Redesigning a nanobody against a Parvarchaeum MIP18 family-like protein

The target is the MIP18 family-like domain-containing protein from Parvarchaeum.

Target sequence: MEIKVKEEDVIKGLKQCYDPEIPANIYDLGLVYKIEINGTEVNIVMTLTSPFCPVTDYLVEDIRGKVMDFSGATKVNIDITFDPPWTKDNMTDEARAELGI

Starting nanobody, numbered sequentially rather than by an antibody scheme: QVQLQESGGGLVQAGGSLRLSCAASGNSVILLGMGWYRQAPGKEREFVAAIFLSGSTNYADSVKGRFTISRDNAKNTVYLQMNSLKPEDTAVYYCASLGGEYWGQGTQVTVSS

Computed backbone of the complex, before any changes:
Amino acid sequence: MEIKVKEEDVIKGLKQCYDPEIPANIYDLGLVYKIEINGTEVNIVMTLTSPFCPVTDYLVEDIRGKVMDFSGATKVNIDITFDPPWTKDNMTDEARAELGI
Amino acid sequence: QVQLQESGGGLVQAGGSLRLSCAASGNSVILLGMGWYRQAPGKEREFVAAIFLSGSTNYADSVKGRFTISRDNAKNTVYLQMNSLKPEDTAVYYCASLGGEYWGQGTQVTVSS
């Protein structure tokens, strides 16, 4: 059986992942810059709310697992960048509402 | 693979306006964040503005209030409306995916006093 990784399922997985410091999912925080799907391999370029996050490896591992679970991807590569750095202006209106800001 | 193509650069007098366009083409890549960078001669490339697929926008302080980034998802095109231009805005403007993986060839903007 051939699995087709769908963009919408990757996004569902990303929405299950939360920033360790801000209680909103990483997709609605505007942390994800790019999703590339090559067969069953998913490549993600994203940033962090702070370059000093002490649990970055844990977050990356959580993202990989959630994306694989929701999309059926067999490999997920995550590239962390700070160009540009995240600011609160990246957030969706939904995330702002959830945080009361 | 994604290709980015800028247009709309040119020569304009200070106080004037220009609108840059960036058309994205390619397959299998979702560019959630796209934006504009600029590079003046002898200087490092600097961030100008970004827009996300959600409609959220982010601006460098130096252009906030004067530049507006927008996106037409049906045309897969990002625009930069540049108002109240100053000579210090003179640079090559690059359309790029956030994270720097895909870049256009650049379009020259020259603002004369």

Every structure here is computed, and every effect on binding comes from a calculated interface score rather than an experiment.

What does L32G do to the binder's CDR1, where leucine lies against target Y27, V32, Y33 and I35 and shares a backbone hydrogen bond with Y33? Predicted binding is weaker, so the starting design remains the current lead. The variant cannot be placed reliably on the target. Glycine probably gives up hydrophobic contact and loosens the loop.

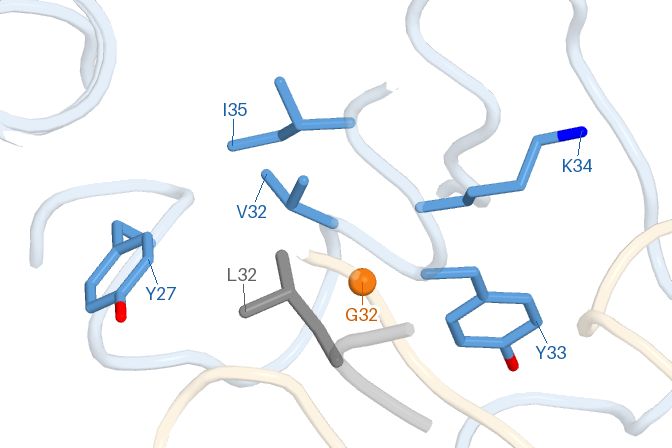
L32G beside target Y27, V32, Y33 and I35, with the old side chain gray, the new residue orange and the target's residues blue. The close-ups each come from a single predicted structure, whose polar contacts are dashed; only those that persist from model to model count as bonds in the text.

How do G33I, L98G and E101R fare together? The binder's G33 bonds to the backbone of target Y33, its L98 rests on target Y33 and P84, and its E101 forms a salt bridge with target K34. The design is a poorer predicted binder, with no dependable pose. Crowding at 33, lost packing at 98 or a positive charge facing lysine could each be responsible.

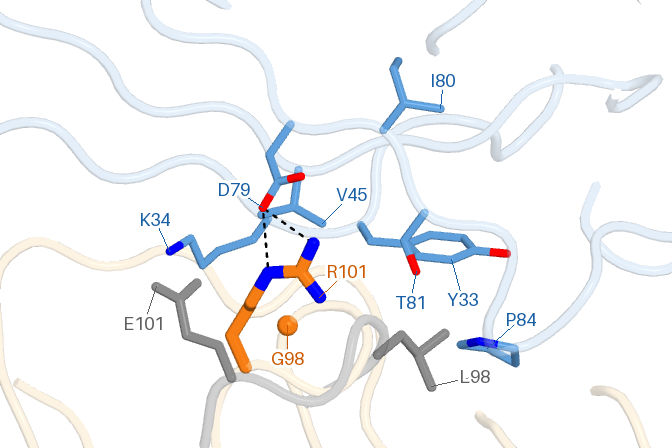
E101R and L98G near target Y33, K34 and P84.

What follows from S28Q, G99V and E101D, given that S28 and G99 make backbone bonds to target I37 and D83, and E101 pairs with target K34? This combination is expected to reduce affinity. Its contacts are uncertain, but valine may strain a backbone shape that suits glycine, and the shorter aspartate may reach the lysine less easily.

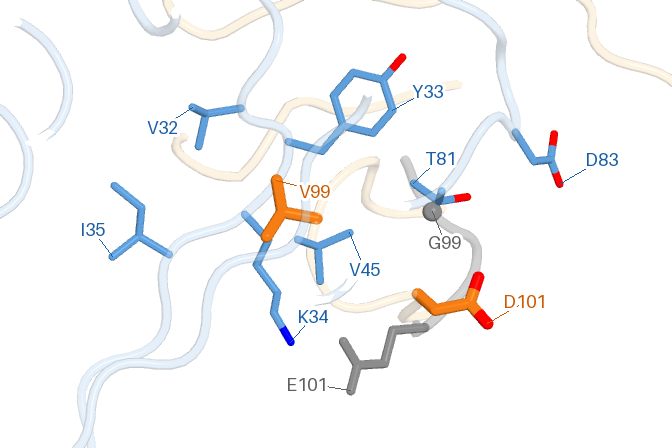
G99V and E101D laid onto the earlier pose, near target K34, T81 and D83.

What about L32Y, N58H and E101Q? L32 occupies the patch around target V32 and I35, and E101 meets target K34, while N58 in CDR2 hydrogen-bonds to target T87 and N90 and touches D89. The result is inferior by the score and has no clear binding position. The larger rings may fit badly, and glutamine lacks the charge for a salt bridge, but these effects cannot be separated.

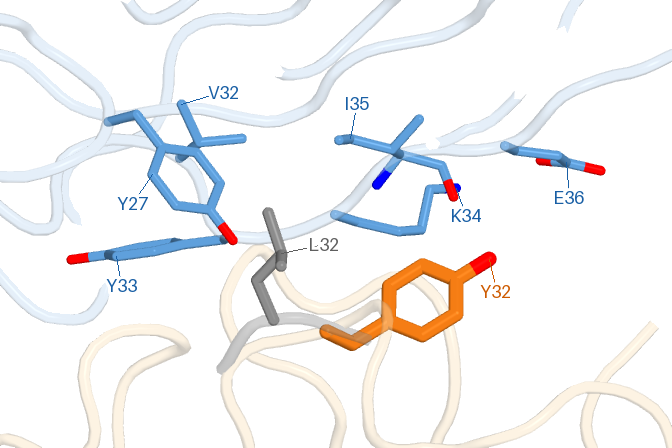
L32Y overlaid on the earlier pose, among target Y27, V32, Y33 and I35.

How does L98F alone affect the CDR3 contact with target Y33 and P84? It makes predicted binding weaker, and the starting design is still the current lead. No trustworthy pose emerges. Since both residues are hydrophobic, the likely difficulty is the size or shape of the ring.

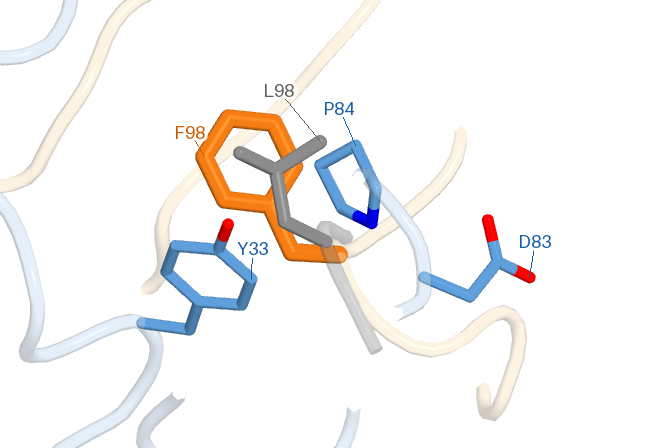
L98F beside target Y33, D83 and P84.

What happens with I30L and S54H? Binder I30 contacts target E7 and I35, with a backbone bond to the latter, while S54 only grazes target T92. Predicted binding is stronger, and both replacements enter the current lead. L30 now lies against target K34 and E36. H54 nestles among target Y27, G30, M91 and T92 and hydrogen-bonds to the backbone of G30 and N90. A polar ring plausibly fills space that serine leaves open, although this pair does not isolate its effect.

CDR1 also shifts along the target's strand by one residue. Binder L31 takes over the contacts with target E7 and I35, and binder V29 bonds to target I37. The patch around target Y27, V32 and I35 now holds the binder's L53.

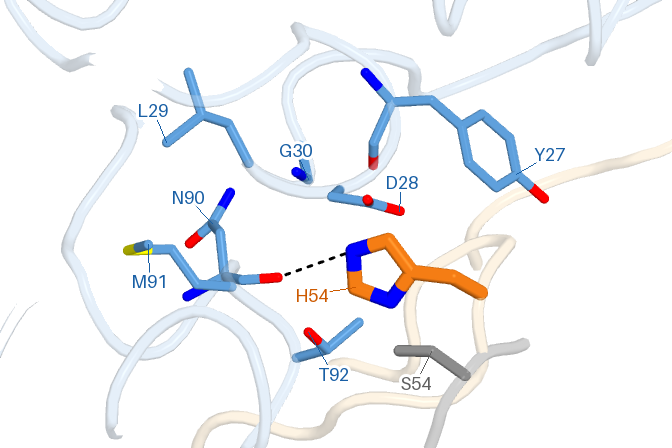
S54H among target Y27, G30, N90, M91 and T92.

What comes of N27A and L31I, when N27 has no lasting contact and L31 sits against target E7 and I35? The design is inferior to the current lead by the score. A27 also has no settled partner, and I31 keeps leucine's contacts, including the backbone bond to target I35, so the contacts do not explain the loss.

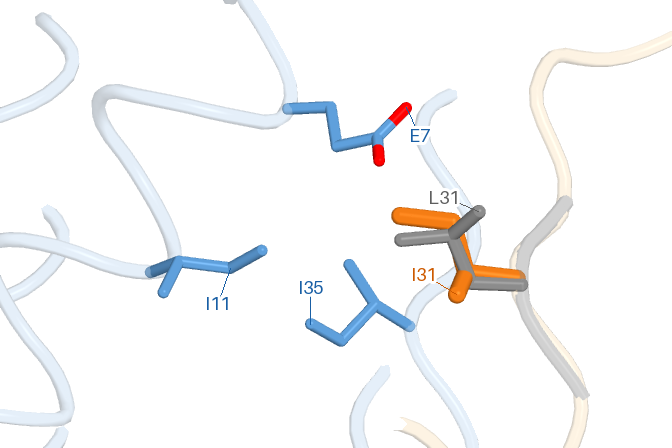
L31I near target E7, I11 and I35.

How does the binder respond to N27H with L53R? N27 lacks a steady partner, whereas L53 lies among target Y27, V32, Y33, K34 and I35. This is a far poorer predicted binder, and its placement is unresolved. Arginine would bring a charge into a largely hydrophobic patch beside a lysine, making it the likelier cause.

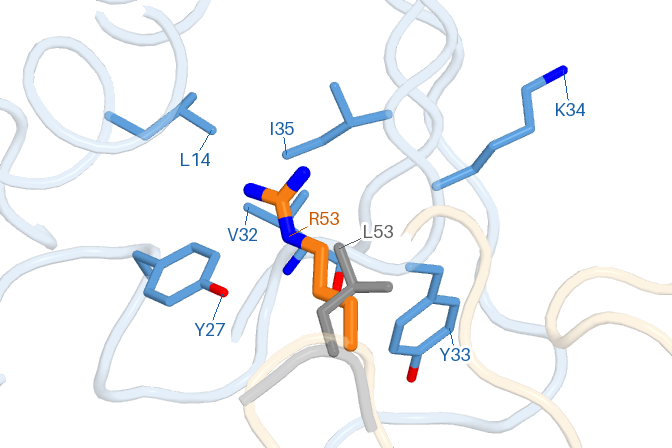
L53R laid onto the earlier pose, among target Y27, V32, Y33, K34 and I35.

What do V29H, F52I and T57K do together? V29 touches target I37 and bonds to its backbone, F52 leans on target Y33 and N90, and T57 just brushes target D89. They are expected to enhance affinity greatly, and all three join the current lead. H29 keeps the backbone bond without the packing, I52 meets target G30 and N90, and K57 still hardly reaches target D89.

Nearby, binder S56 settles against target N90 and moves its hydrogen bond from the backbone of N90 to that of M91. Binder N58 gains a bond to target T87, while L53 loses touch with target Y27. The smaller residue at 52 may let CDR2 seat better, though the gain belongs to the set.

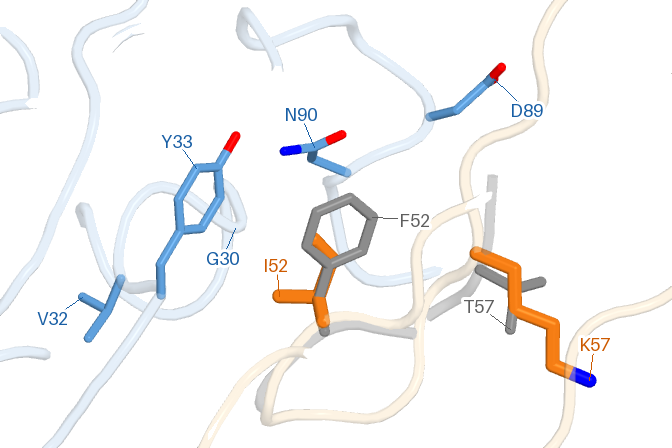
F52I and T57K near target G30, Y33, D89 and N90.

Where do L30F and L98P take the design, with L30 touching target K34 and E36, and L98 touching target Y33 and P84? Predicted binding is much weaker, and the complex cannot be modelled with confidence. Proline may distort CDR3 next to its backbone bond with target D83, and phenylalanine may be too bulky at 30.

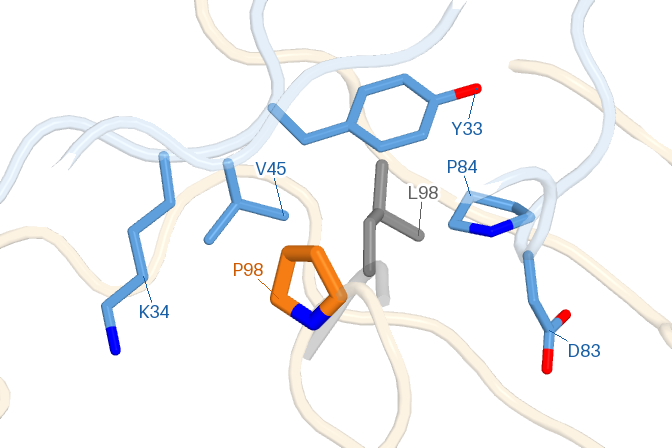
L98P beside target Y33, D83 and P84.

What if G33Y accompanies L53R? G33 pairs with the backbone of target Y33, and L53 covers target V32, Y33, K34 and I35. By the score this design is far inferior, with no reliable pose. Both designs with a large residue at 33 lose ground, as do both with R53. Crowding and buried charge are plausible causes, but neither is tested alone.

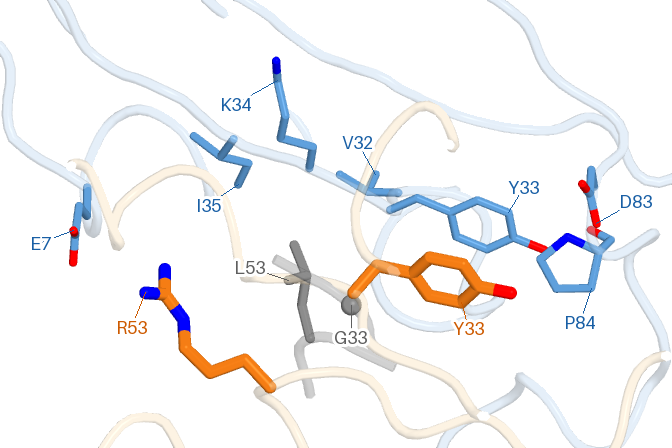
L53R and G33Y overlaid on the earlier pose, near target V32, Y33, K34 and I35.

What is the effect of L31F and G99A, where L31 contacts target E7 and I35 and G99 bonds to the backbone of target D83? The pair is expected to reduce affinity. Both positions keep their contacts, and A99 adds one with target T81. However, binder L53 loses its hold on target V32, Y33 and K34, suggesting that added bulk disturbs packing elsewhere.

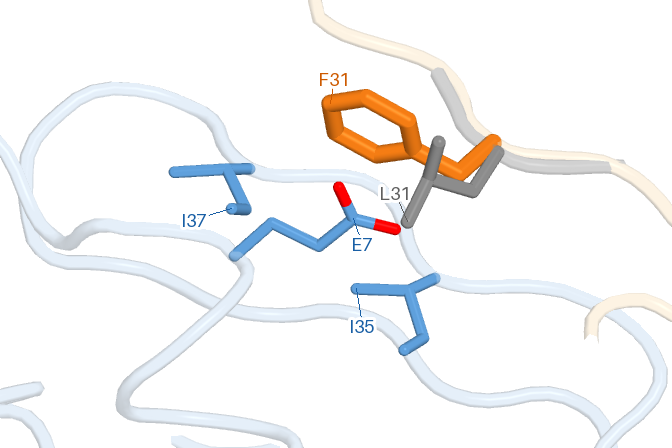
L31F near target E7, I35 and I37.

How does L32M fare, now that L32 rests only against target K34? Predicted binding is about the same, and the current lead keeps leucine. Methionine touches the same lysine, so either flexible hydrophobic side chain seems adequate here.

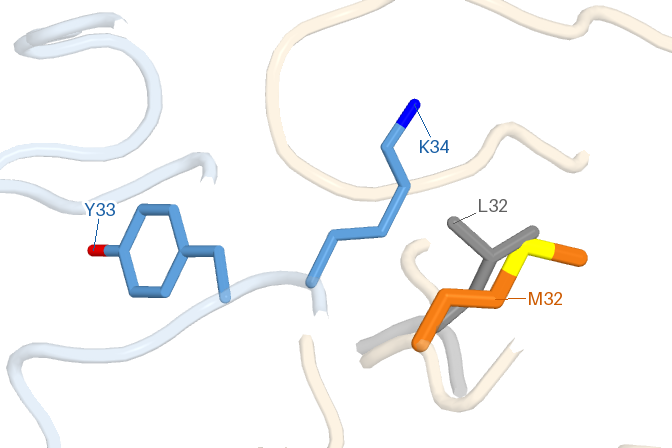
L32M beside target Y33 and K34.

What happens when I52F restores the original residue in place of the isoleucine touching target G30 and N90? The design is a far poorer predicted binder, without a convincing pose. This single replacement shows that I52 matters in the current lead. Earlier designs accommodate phenylalanine, so the ring probably conflicts with the way CDR2 now sits.

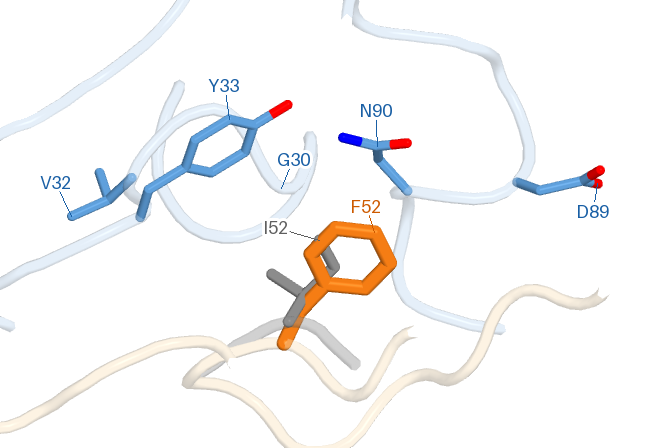
I52F near target G30, Y33 and N90.

What does H54F do, given that histidine contacts target Y27, D28, G30 and T92 and now hydrogen-bonds to the backbone of Y27 and N90? It is expected to reduce affinity sharply, and the binding position becomes uncertain. Phenylalanine is larger and its ring cannot make those bonds, which suggests that this site favors a compact, polar side chain.

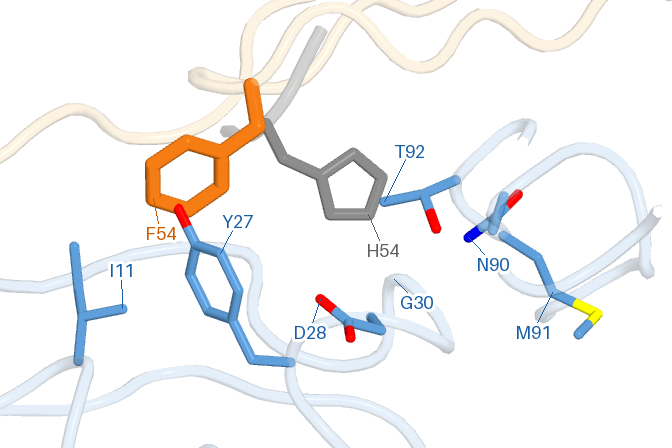
H54F laid onto the earlier pose, among target Y27, D28, G30, N90 and T92.

How does L30I fare, returning isoleucine to the position that touches target K34 and E36? It is superior by the score and becomes the current lead. I30 contacts only target E36, so the contacts offer no clear reason, although isoleucine's preference for an extended backbone may help. In hindsight, S54H probably drives the earlier gain it shares with I30L.

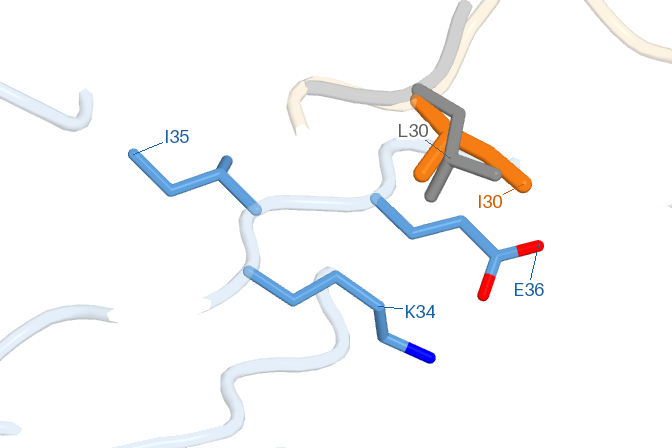
L30I beside target K34, I35 and E36.

What results from N27H and L32F, where N27 skims target E36 and L32 lies against target K34? Predicted binding is weaker, and neither is kept. H27 has no stable contact, while F32 still meets the lysine. These small differences leave the cause unclear.

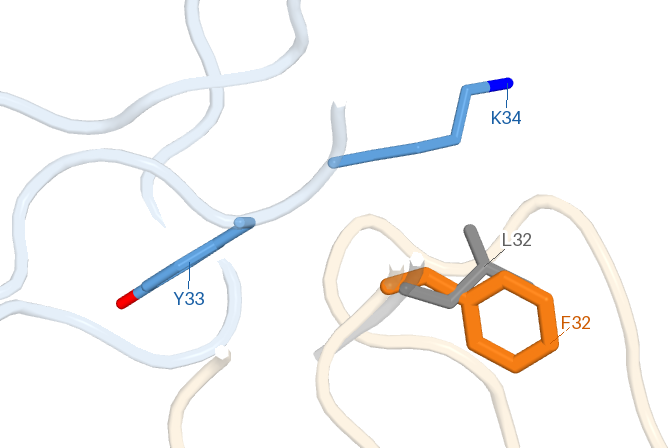
L32F beside target Y33 and K34.

The best design overall carries V29H, F52I, S54H and T57K, with position 30 back at isoleucine. It is a far better predicted binder than the start, and its interface is modelled with confidence.

Final sequence: QVQLQESGGGLVQAGGSLRLSCAASGNSHILLGMGWYRQAPGKEREFVAAIILHGSKNYADSVKGRFTISRDNAKNTVYLQMNSLKPEDTAVYYCASLGGEYWGQGTQVTVSS

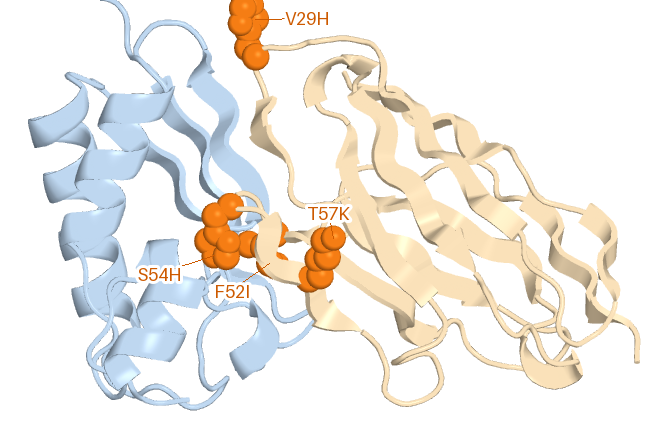
The final complex, with the target pale blue, the binder pale orange and the side chains that differ from the start as orange spheres.

What does this target want from a binder? The predictions favor a CDR1 that runs along the target's strand, with backbone bonds from binder positions 29, 31 and 33 to target I37, I35 and Y33. Isoleucine suits position 30, leucine 31, leucine or methionine 32, and glycine 33.

In CDR2, the clearest preferences are isoleucine at 52 and a hydrogen-bonding histidine at 54. Alongside them, hydrophobic L53 covers target V32 through I35, and the small polar S56 and N58 bond to target T87, N90 and M91. In CDR3, the predictions favor keeping L98 against target Y33 and P84, G99 at the backbone of target D83, and acidic E101 opposite target K34. The binder's framework adds Y37, F47 and K64, which meet target D83, P84 and D89 respectively but are never varied.

The predictions disfavor phenylalanine at 54 and 98, and at 52 in the improved design, as well as glycine at 32 in the starting one. Less directly, combined replacements argue against a positive charge at 53, bulk at 33 or 99, glycine or proline at 98, and giving up glutamate at 101.